# Substitutions in a minibinder against a DUF448 domain-containing protein

The binder covered a surface of short strands and loops, where exposed leucine, methionine and valine side chains lay among many arginines and lysines. That surface belongs to a DUF448 domain-containing protein from Syntrophomonadaceae, and the starting design was a helical minibinder of 91 residues. All structures and outcomes here were predicted from modeled interfaces, not measured.

Target sequence: MNMARMRKLPLRMCVGCREMKIKKELIRIVRSPDGQIVVDSTGKKAGRGAYICPDLQCFNKAVKSKSIHKALEHDIPAEVLAAIEAKIAGMNS

Starting design: GESEEELEEAILRDLAKAGKLSAVFKDFAEKNKLDPNDPKDLKKFEKFLDSPEFRKLVRKYMPGIVDKHIEIIKENMKEVVKDQLEDLRGR

Backbone model:
Amino acid sequence: MNMARMRKLPLRMCVGCREMKIKKELIRIVRSPDGQIVVDSTGKKAGRGAYICPDLQCFNKAVKSKSIHKALEHDIPAEVLAAIEAKIAGMNS
Amino acid sequence: GESEEELEEAILRDLAKAGKLSAVFKDFAEKNKLDPNDPKDLKKFEKFLDSPEFRKLVRKYMPGIVDKHIEIIKENMKEVVKDQLEDLRGR
């Protein structure tokens, strides 16, 4: 039995623009079981995850609409928001 | 590669990059006032994928698509919804 027979394309929806994107192309923000909220560079951190495009327009839209807060069911610390913005800037420079 | 699996993946990838998979999901979400980032609403997407409405929306955004490819899209989207629900619950 081969549970990987179907070639699944791992997609996630950006919480900002609501487009389905390839998971690897997105930034993951995770709320760990202990309540910490961090950017997850590995994609493997345990916890509730939300995804956004590495694009300032998507990020700003997600912040303004509280989409990251809704997905993680928690307010997002300002230092995490700054870290996301810095990561986007570094990926696009 | 000539395999059926490689062709199916290429079709899905092309449709995703063209925004066609997103369009089907967003149309259903907007019509039903659902938030795909709310786990309760995301469960309704699982039911939608088995419904005639899903097939109608696929044909709306992908005119001329054959039934075989609709089934491929359905199977992939079921896994995407399942995985996204697990991610929203802490996986």

Every substitution was made in the binder. Each mutant was built on, and compared with, the best design at that point, called the working design.

## E5W+L21G

In our computational screen, E5W+L21G was predicted to weaken binding greatly. E5, in helix 1, had only grazed target R5, and L21, in helix 2, had grazed target L11 and M20. The mutant could not be placed reliably. Glycine may have destabilized helix 2, but the tryptophan's effect was not separated.

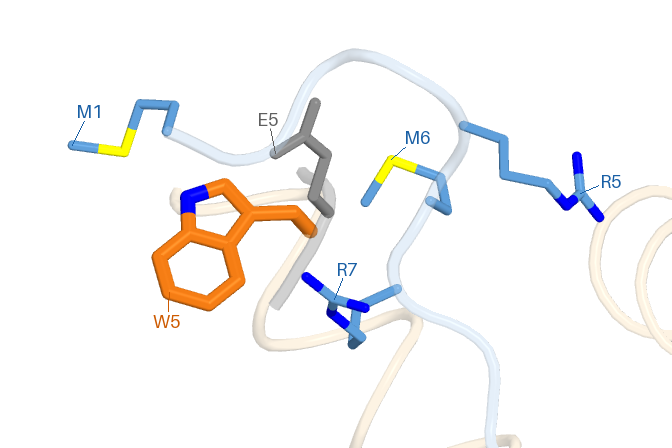
E5W near target R5, M6 and R7, with the old side chain gray, the new one orange and target residues blue. Here and below, any dashes link polar atoms that lie close in one sampled model; some don't hold up in repeat predictions, and the text doesn't count them.

## N37F

With N37F introduced, the binder's predicted affinity rose. This loop asparagine had touched only target V15, whereas phenylalanine also reached target M13 and R18. The ring probably suited the nonpolar side chains and the arginine's hydrocarbon stem, outweighing contacts lost by binder A16, F25 and K26. This mutant became the working design.

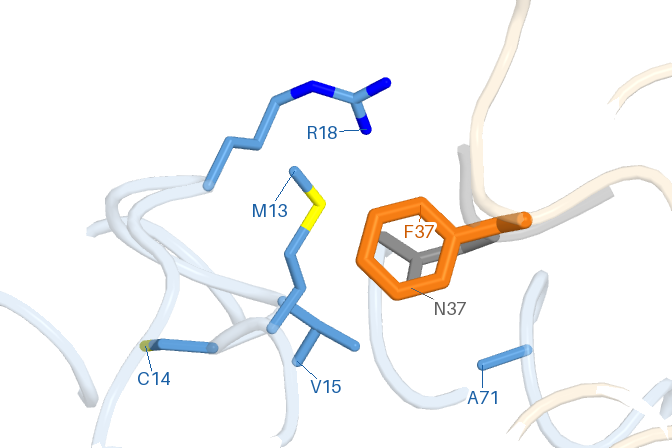
N37F with target M13, C14, V15, R18 and A71.

## E5R+F25Y

With E5R+F25Y, the modeled binder appeared to bind less tightly. Position 5 still lay against target R7, but now brought a positive charge beside it, a plausible source of repulsion. In helix 2, Y25 kept the phenylalanine's contact with target M20 and added M13, though its hydroxyl may have suited these methionines poorly. Neither substitution was retained.

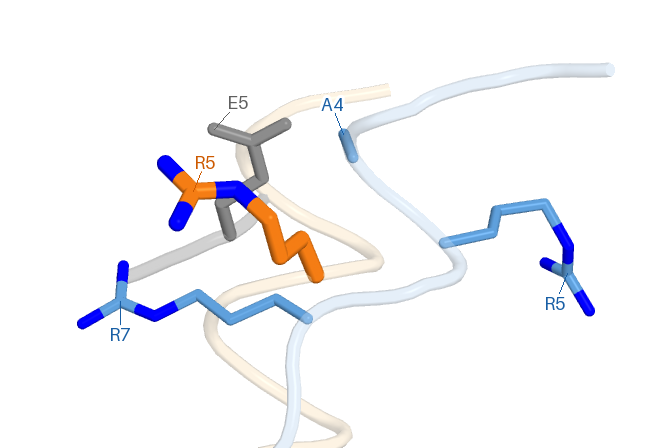
E5R with target A4, R5 and R7.

## E79S

E79S was predicted to leave binding about unchanged. The glutamate in helix 5 had rested against target K8; serine kept that contact and added a hydrogen bond. Binder M77 lost touch with target L11, perhaps offsetting the gain. The working design stayed as it was.

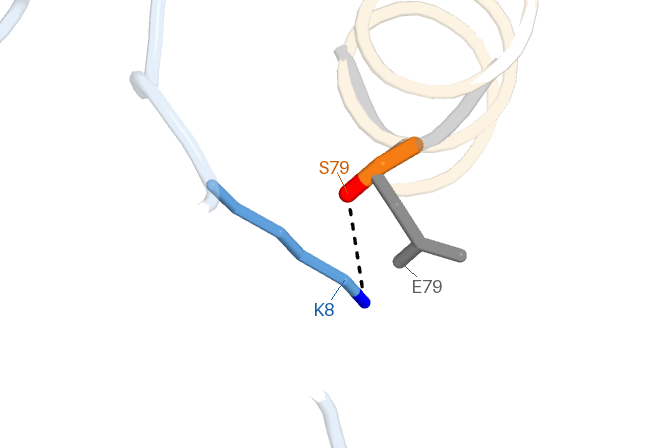
E79S beside target K8.

## E6A+R91F

With E6A+R91F introduced, computed affinity held steady. Position 6, in helix 1, had no lasting target contact as either residue, and the terminal phenylalanine lost the arginine's faint contact with target G47. Both positions seemed peripheral, and the pair was set aside.

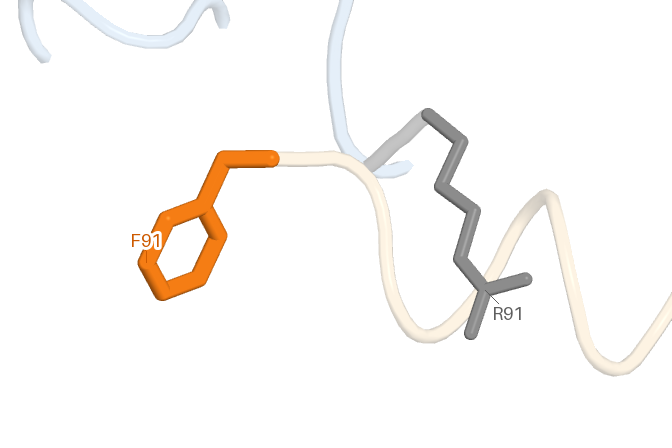
R91F, with the old binder laid onto the new pose and no target residue close enough to draw.

## L12S

With L12S, the binder appeared to bind less tightly in the model. L12, in helix 1, had leaned on target L9, and the small, polar serine made no stable contact. The pose shifted: binder D83 gained a salt bridge to target R12, but binder R13 left target L9 and I22, and binder K17 lost its salt bridge to target E25. The leucine, which was kept, probably anchored this helix.

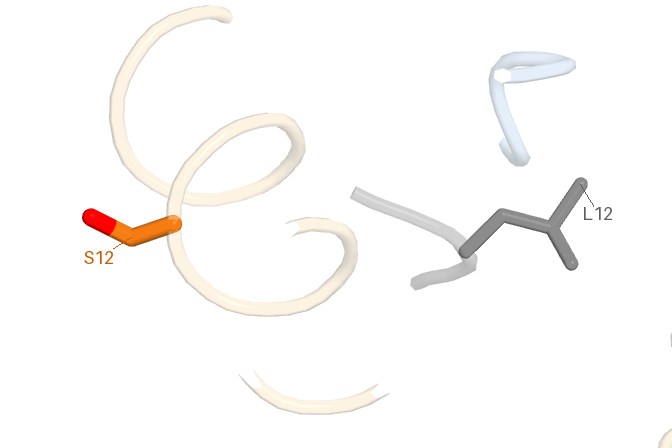
L12S, with the old binder laid onto the new pose and no target residue close enough to draw.

## F25M+V80T

The screen predicted little change in binding for F25M+V80T. Methionine preserved the contact from helix 2 to target M20, and threonine preserved that from helix 5 to target L11. Methionine is still nonpolar and threonine is shaped like valine, which may explain the tolerance. The pair was not adopted.

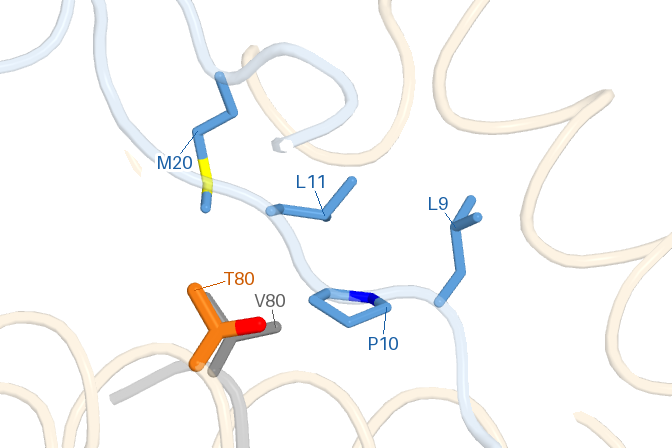
V80T with target L9, P10, L11 and M20.

## E6D+E75Q

With E6D+E75Q introduced, predicted affinity stayed level. Position 6 again made no steady contact, while glutamine in helix 5 gave up the glutamate's contact with target M3. That contact apparently mattered little, and the working design was unchanged.

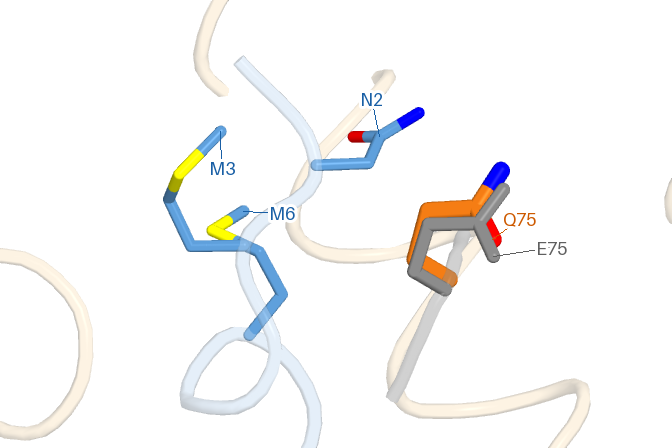
E75Q with target N2, M3 and M6.

## L12A+F25Y

With L12A+F25Y, the binder was expected to bind far less tightly. L12 had covered target L9 and F25 had covered target M20, but no trustworthy complex emerged for the mutant. The result agreed with the cost of shortening L12 to serine, although the tyrosine may have contributed. Both substitutions were dropped.

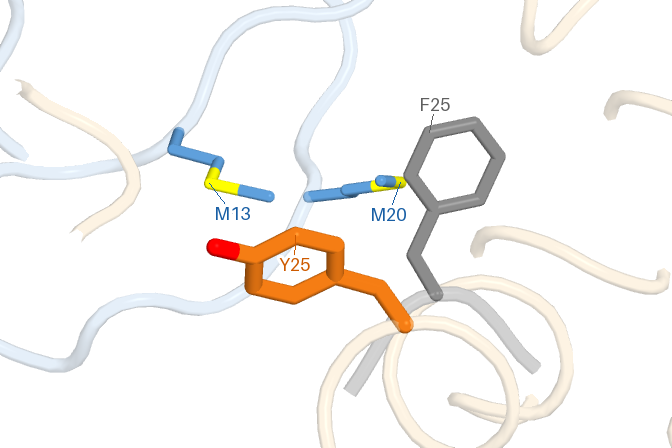
F25Y with target M13 and M20.

## A16E+S22E

A16E+S22E was predicted to weaken binding sharply, and was discarded. A16, in helix 1, had sat at the edge of target L9, L11 and M20. S22, in helix 2, had hydrogen-bonded to target E19 and the M20 backbone. The mutant's placement was uncertain, but the old contacts suggested two liabilities: a charge in a nonpolar patch, and an acid facing another acid.

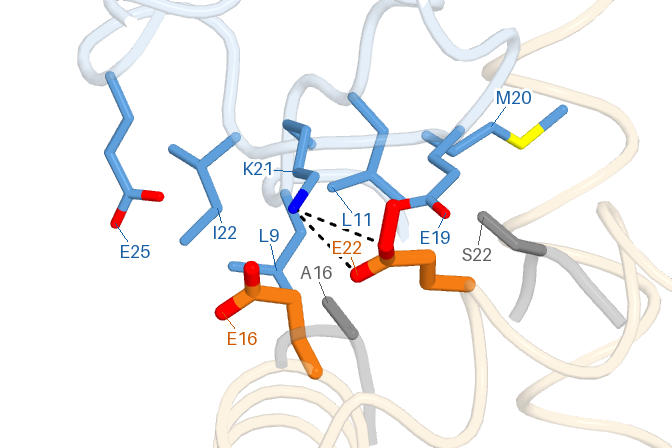
S22E and A16E with target L9, L11, E19, M20 and I22.

## M77F

With M77F introduced, modeled affinity barely moved. The methionine in helix 5 had touched target L11 and M20, while the rigid ring only brushed M20. Binder A16, F25 and K26 gained contacts as F37 and D87 lost some, apparently an even trade. M77 was kept.

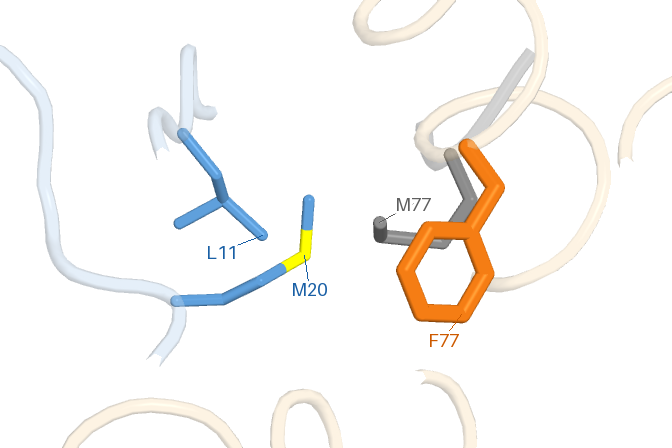
M77F with target L11 and M20.

## L12W+D87W

With L12W+D87W, the binder appeared to bind much less tightly, and its predicted pose was unreliable. Besides replacing the leucine against target L9, this mutant removed a tail aspartate that had formed salt bridges with target R12 and R28 and hydrogen bonds with target Y51 and the G49 backbone. Tryptophan could not supply that charge, and its bulk may have hurt at either site. Neither went forward.

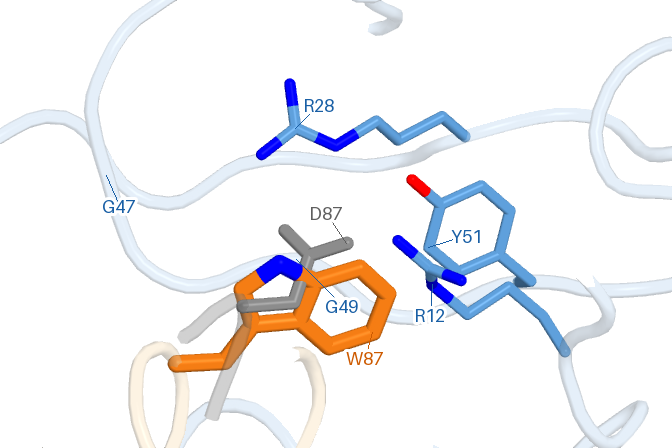
D87W with target R12, R28, G47, G49 and Y51.

## F37I+R91Q

In the screen, F37I+R91Q was predicted to leave binding essentially as it was. Isoleucine kept target V15 and R18, trading M13 for S67 and K70, while binder D35 gained a salt bridge to target K70. The terminal glutamine made no lasting contact. Position 37 thus seemed to accept a nonaromatic hydrophobe, though the pair was not adopted.

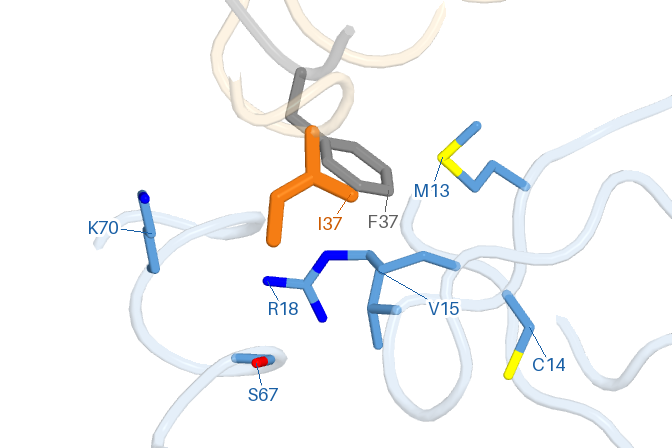
F37I with target M13, V15, R18, S67 and K70.

## R13K+P36D

With R13K+P36D introduced, computed affinity fell steeply, and no dependable pose was found. R13, in helix 1, had lain along target L9 and I22, and the loop residue P36 had met target M13. Aspartate may have loosened the loop and put charge against methionine, but the lysine's share was unknown. The pair was rejected.

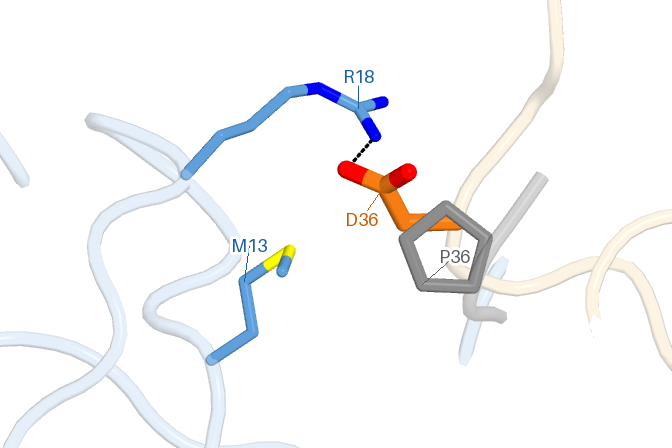
P36D with target M13 and R18.

## N76Q+L88D

With N76Q+L88D, the modeled binder appeared to bind more tightly. In helix 5, glutamine kept the asparagine's hydrogen bond to the target L9 backbone and extended to target L11. In the tail, L88 had offered a backbone hydrogen bond to target R48; aspartate instead formed salt bridges with target R12 and R28, plus hydrogen bonds involving R28 and G47.

The pose shifted, bringing binder K26 to the target C17 backbone and drawing binder M77 off target L11 and M20. Longer reach and complementary charge were both plausible causes of the gain. The pair entered the working design together.

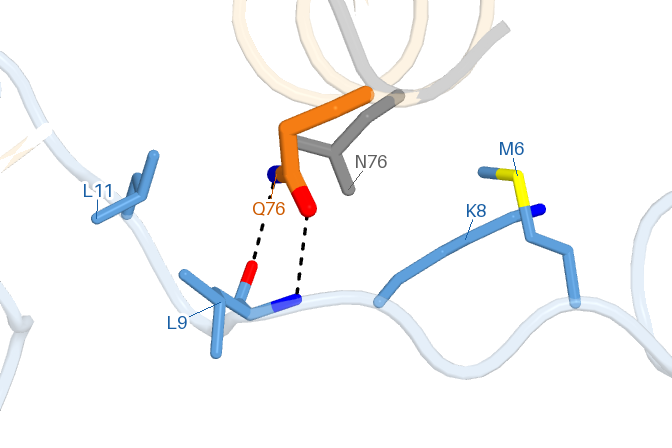
N76Q with target M6, K8, L9 and L11, the old binder laid onto the new pose.

## Q76W

Q76W was predicted to weaken binding. Tryptophan still touched target L9 but lost the backbone hydrogen bond and the contact with target L11. Binder E9 and L12 also came away from target L9. The site apparently preferred a slender amide to a bulky ring, so Q76 stayed.

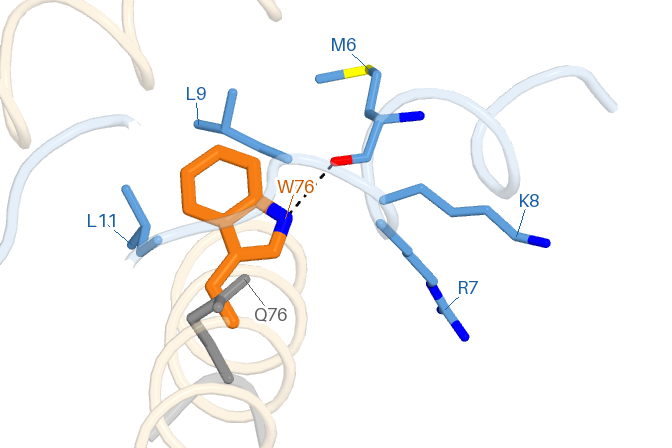
Q76W with target M6, R7, K8, L9 and L11.

## E9D+F37Y

With E9D+F37Y introduced, predicted affinity fell. The shorter aspartate in helix 1 kept a salt bridge to target R7 but no longer reached target L9, which binder L12 also left. Y37 retained the ring's contacts and added target A71 and a hydrogen bond to the target M13 backbone, yet binder S22 and K26 lost their hydrogen bonds to the target backbone. These losses may have outweighed the gains, and neither substitution was kept.

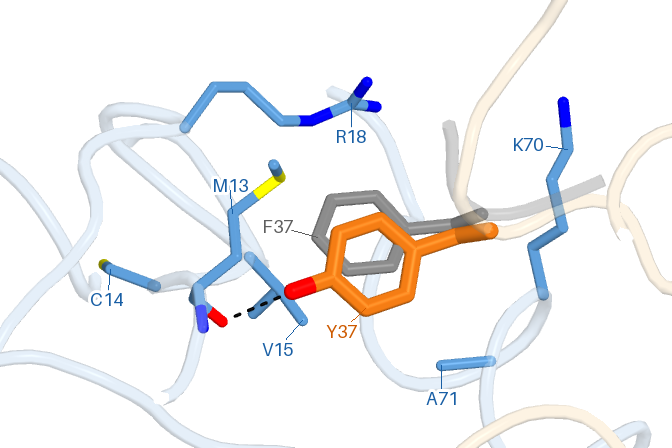
F37Y with target M13, V15, R18, K70 and A71.

## E79D+V80A

With E79D+V80A, the binder appeared to bind less tightly in the model. In helix 5, D79 switched the salt bridge from target K8 to R12, while A80 only skimmed target L11 and M20, which valine had covered. Since threonine had been tolerated at position 80, lost bulk was a likely cause, though it was not isolated. The pair was dropped.

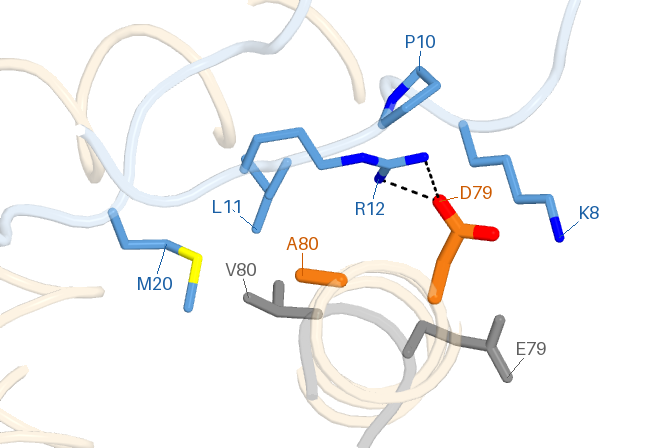
V80A and E79D with target K8, L11, R12 and M20.

## E79S+Q84M

In our screen, E79S+Q84M was predicted to strengthen binding. Serine stayed against target K8 without the salt bridge. Further along helix 5, methionine kept the backbone hydrogen bond to target R48 and added a nonpolar contact with target M13. Binder F37 also reached target A71, and binder D88 settled against target Y51. E79S alone had been neutral on an earlier background, which pointed to Q84M without proving it. Both were carried forward.

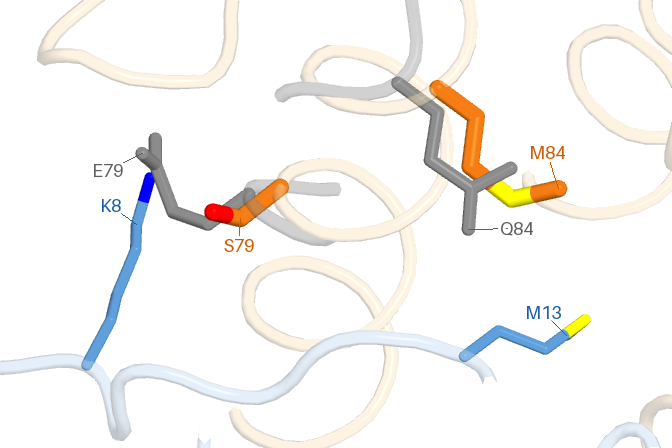
Q84M and E79S with target M13 and K8.

## The resulting design

The best design combined N37F, N76Q, E79S, Q84M and L88D. Its interface was modeled confidently, and it was predicted to bind far more strongly than the starting design.

Final design: GESEEELEEAILRDLAKAGKLSAVFKDFAEKNKLDPFDPKDLKKFEKFLDSPEFRKLVRKYMPGIVDKHIEIIKEQMKSVVKDMLEDDRGR

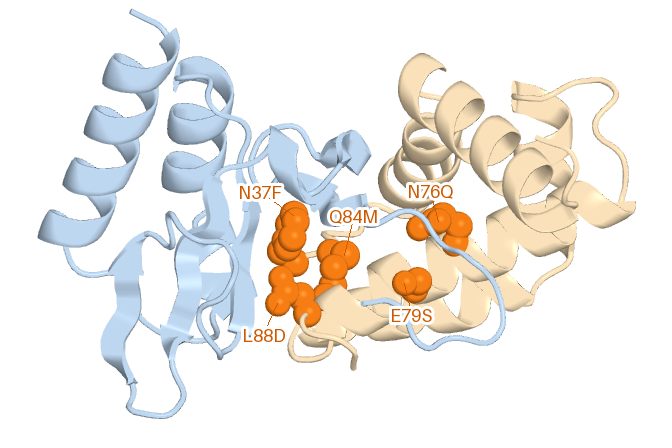
The whole final complex, with the target pale blue, the binder pale orange and side chains that differ from the start as orange spheres.

## What this target wants from a binder

The predictions favored nonpolar cover for two patches. Target L9, L11 and M20 were met by binder L12, A16, F25 and V80, with leucine at position 12 the best-supported requirement. Target M13 and V15 were covered by a sizeable hydrophobe at binder position 37, with P36 and M84 also lying against M13.

Around those patches, the models favored well-placed polar groups: an amide at binder position 76 for the target L9 backbone, binder S22 and K26 beside target E19, and an acidic tail facing target R12, with D88 also bonding to target Y51. Binder positions 6, 75 and 91 tolerated the substitutions tried, and position 79 did not need its charge.

The predictions argued against shrinking binder L12 or placing tryptophan at position 76. Less certainly, because the evidence came from paired substitutions, they disfavored glycine at 21, tyrosine at 25, alanine at 80, acids at 16, 22 or 36, a positive charge beside target R7, and tryptophan in place of binder D87.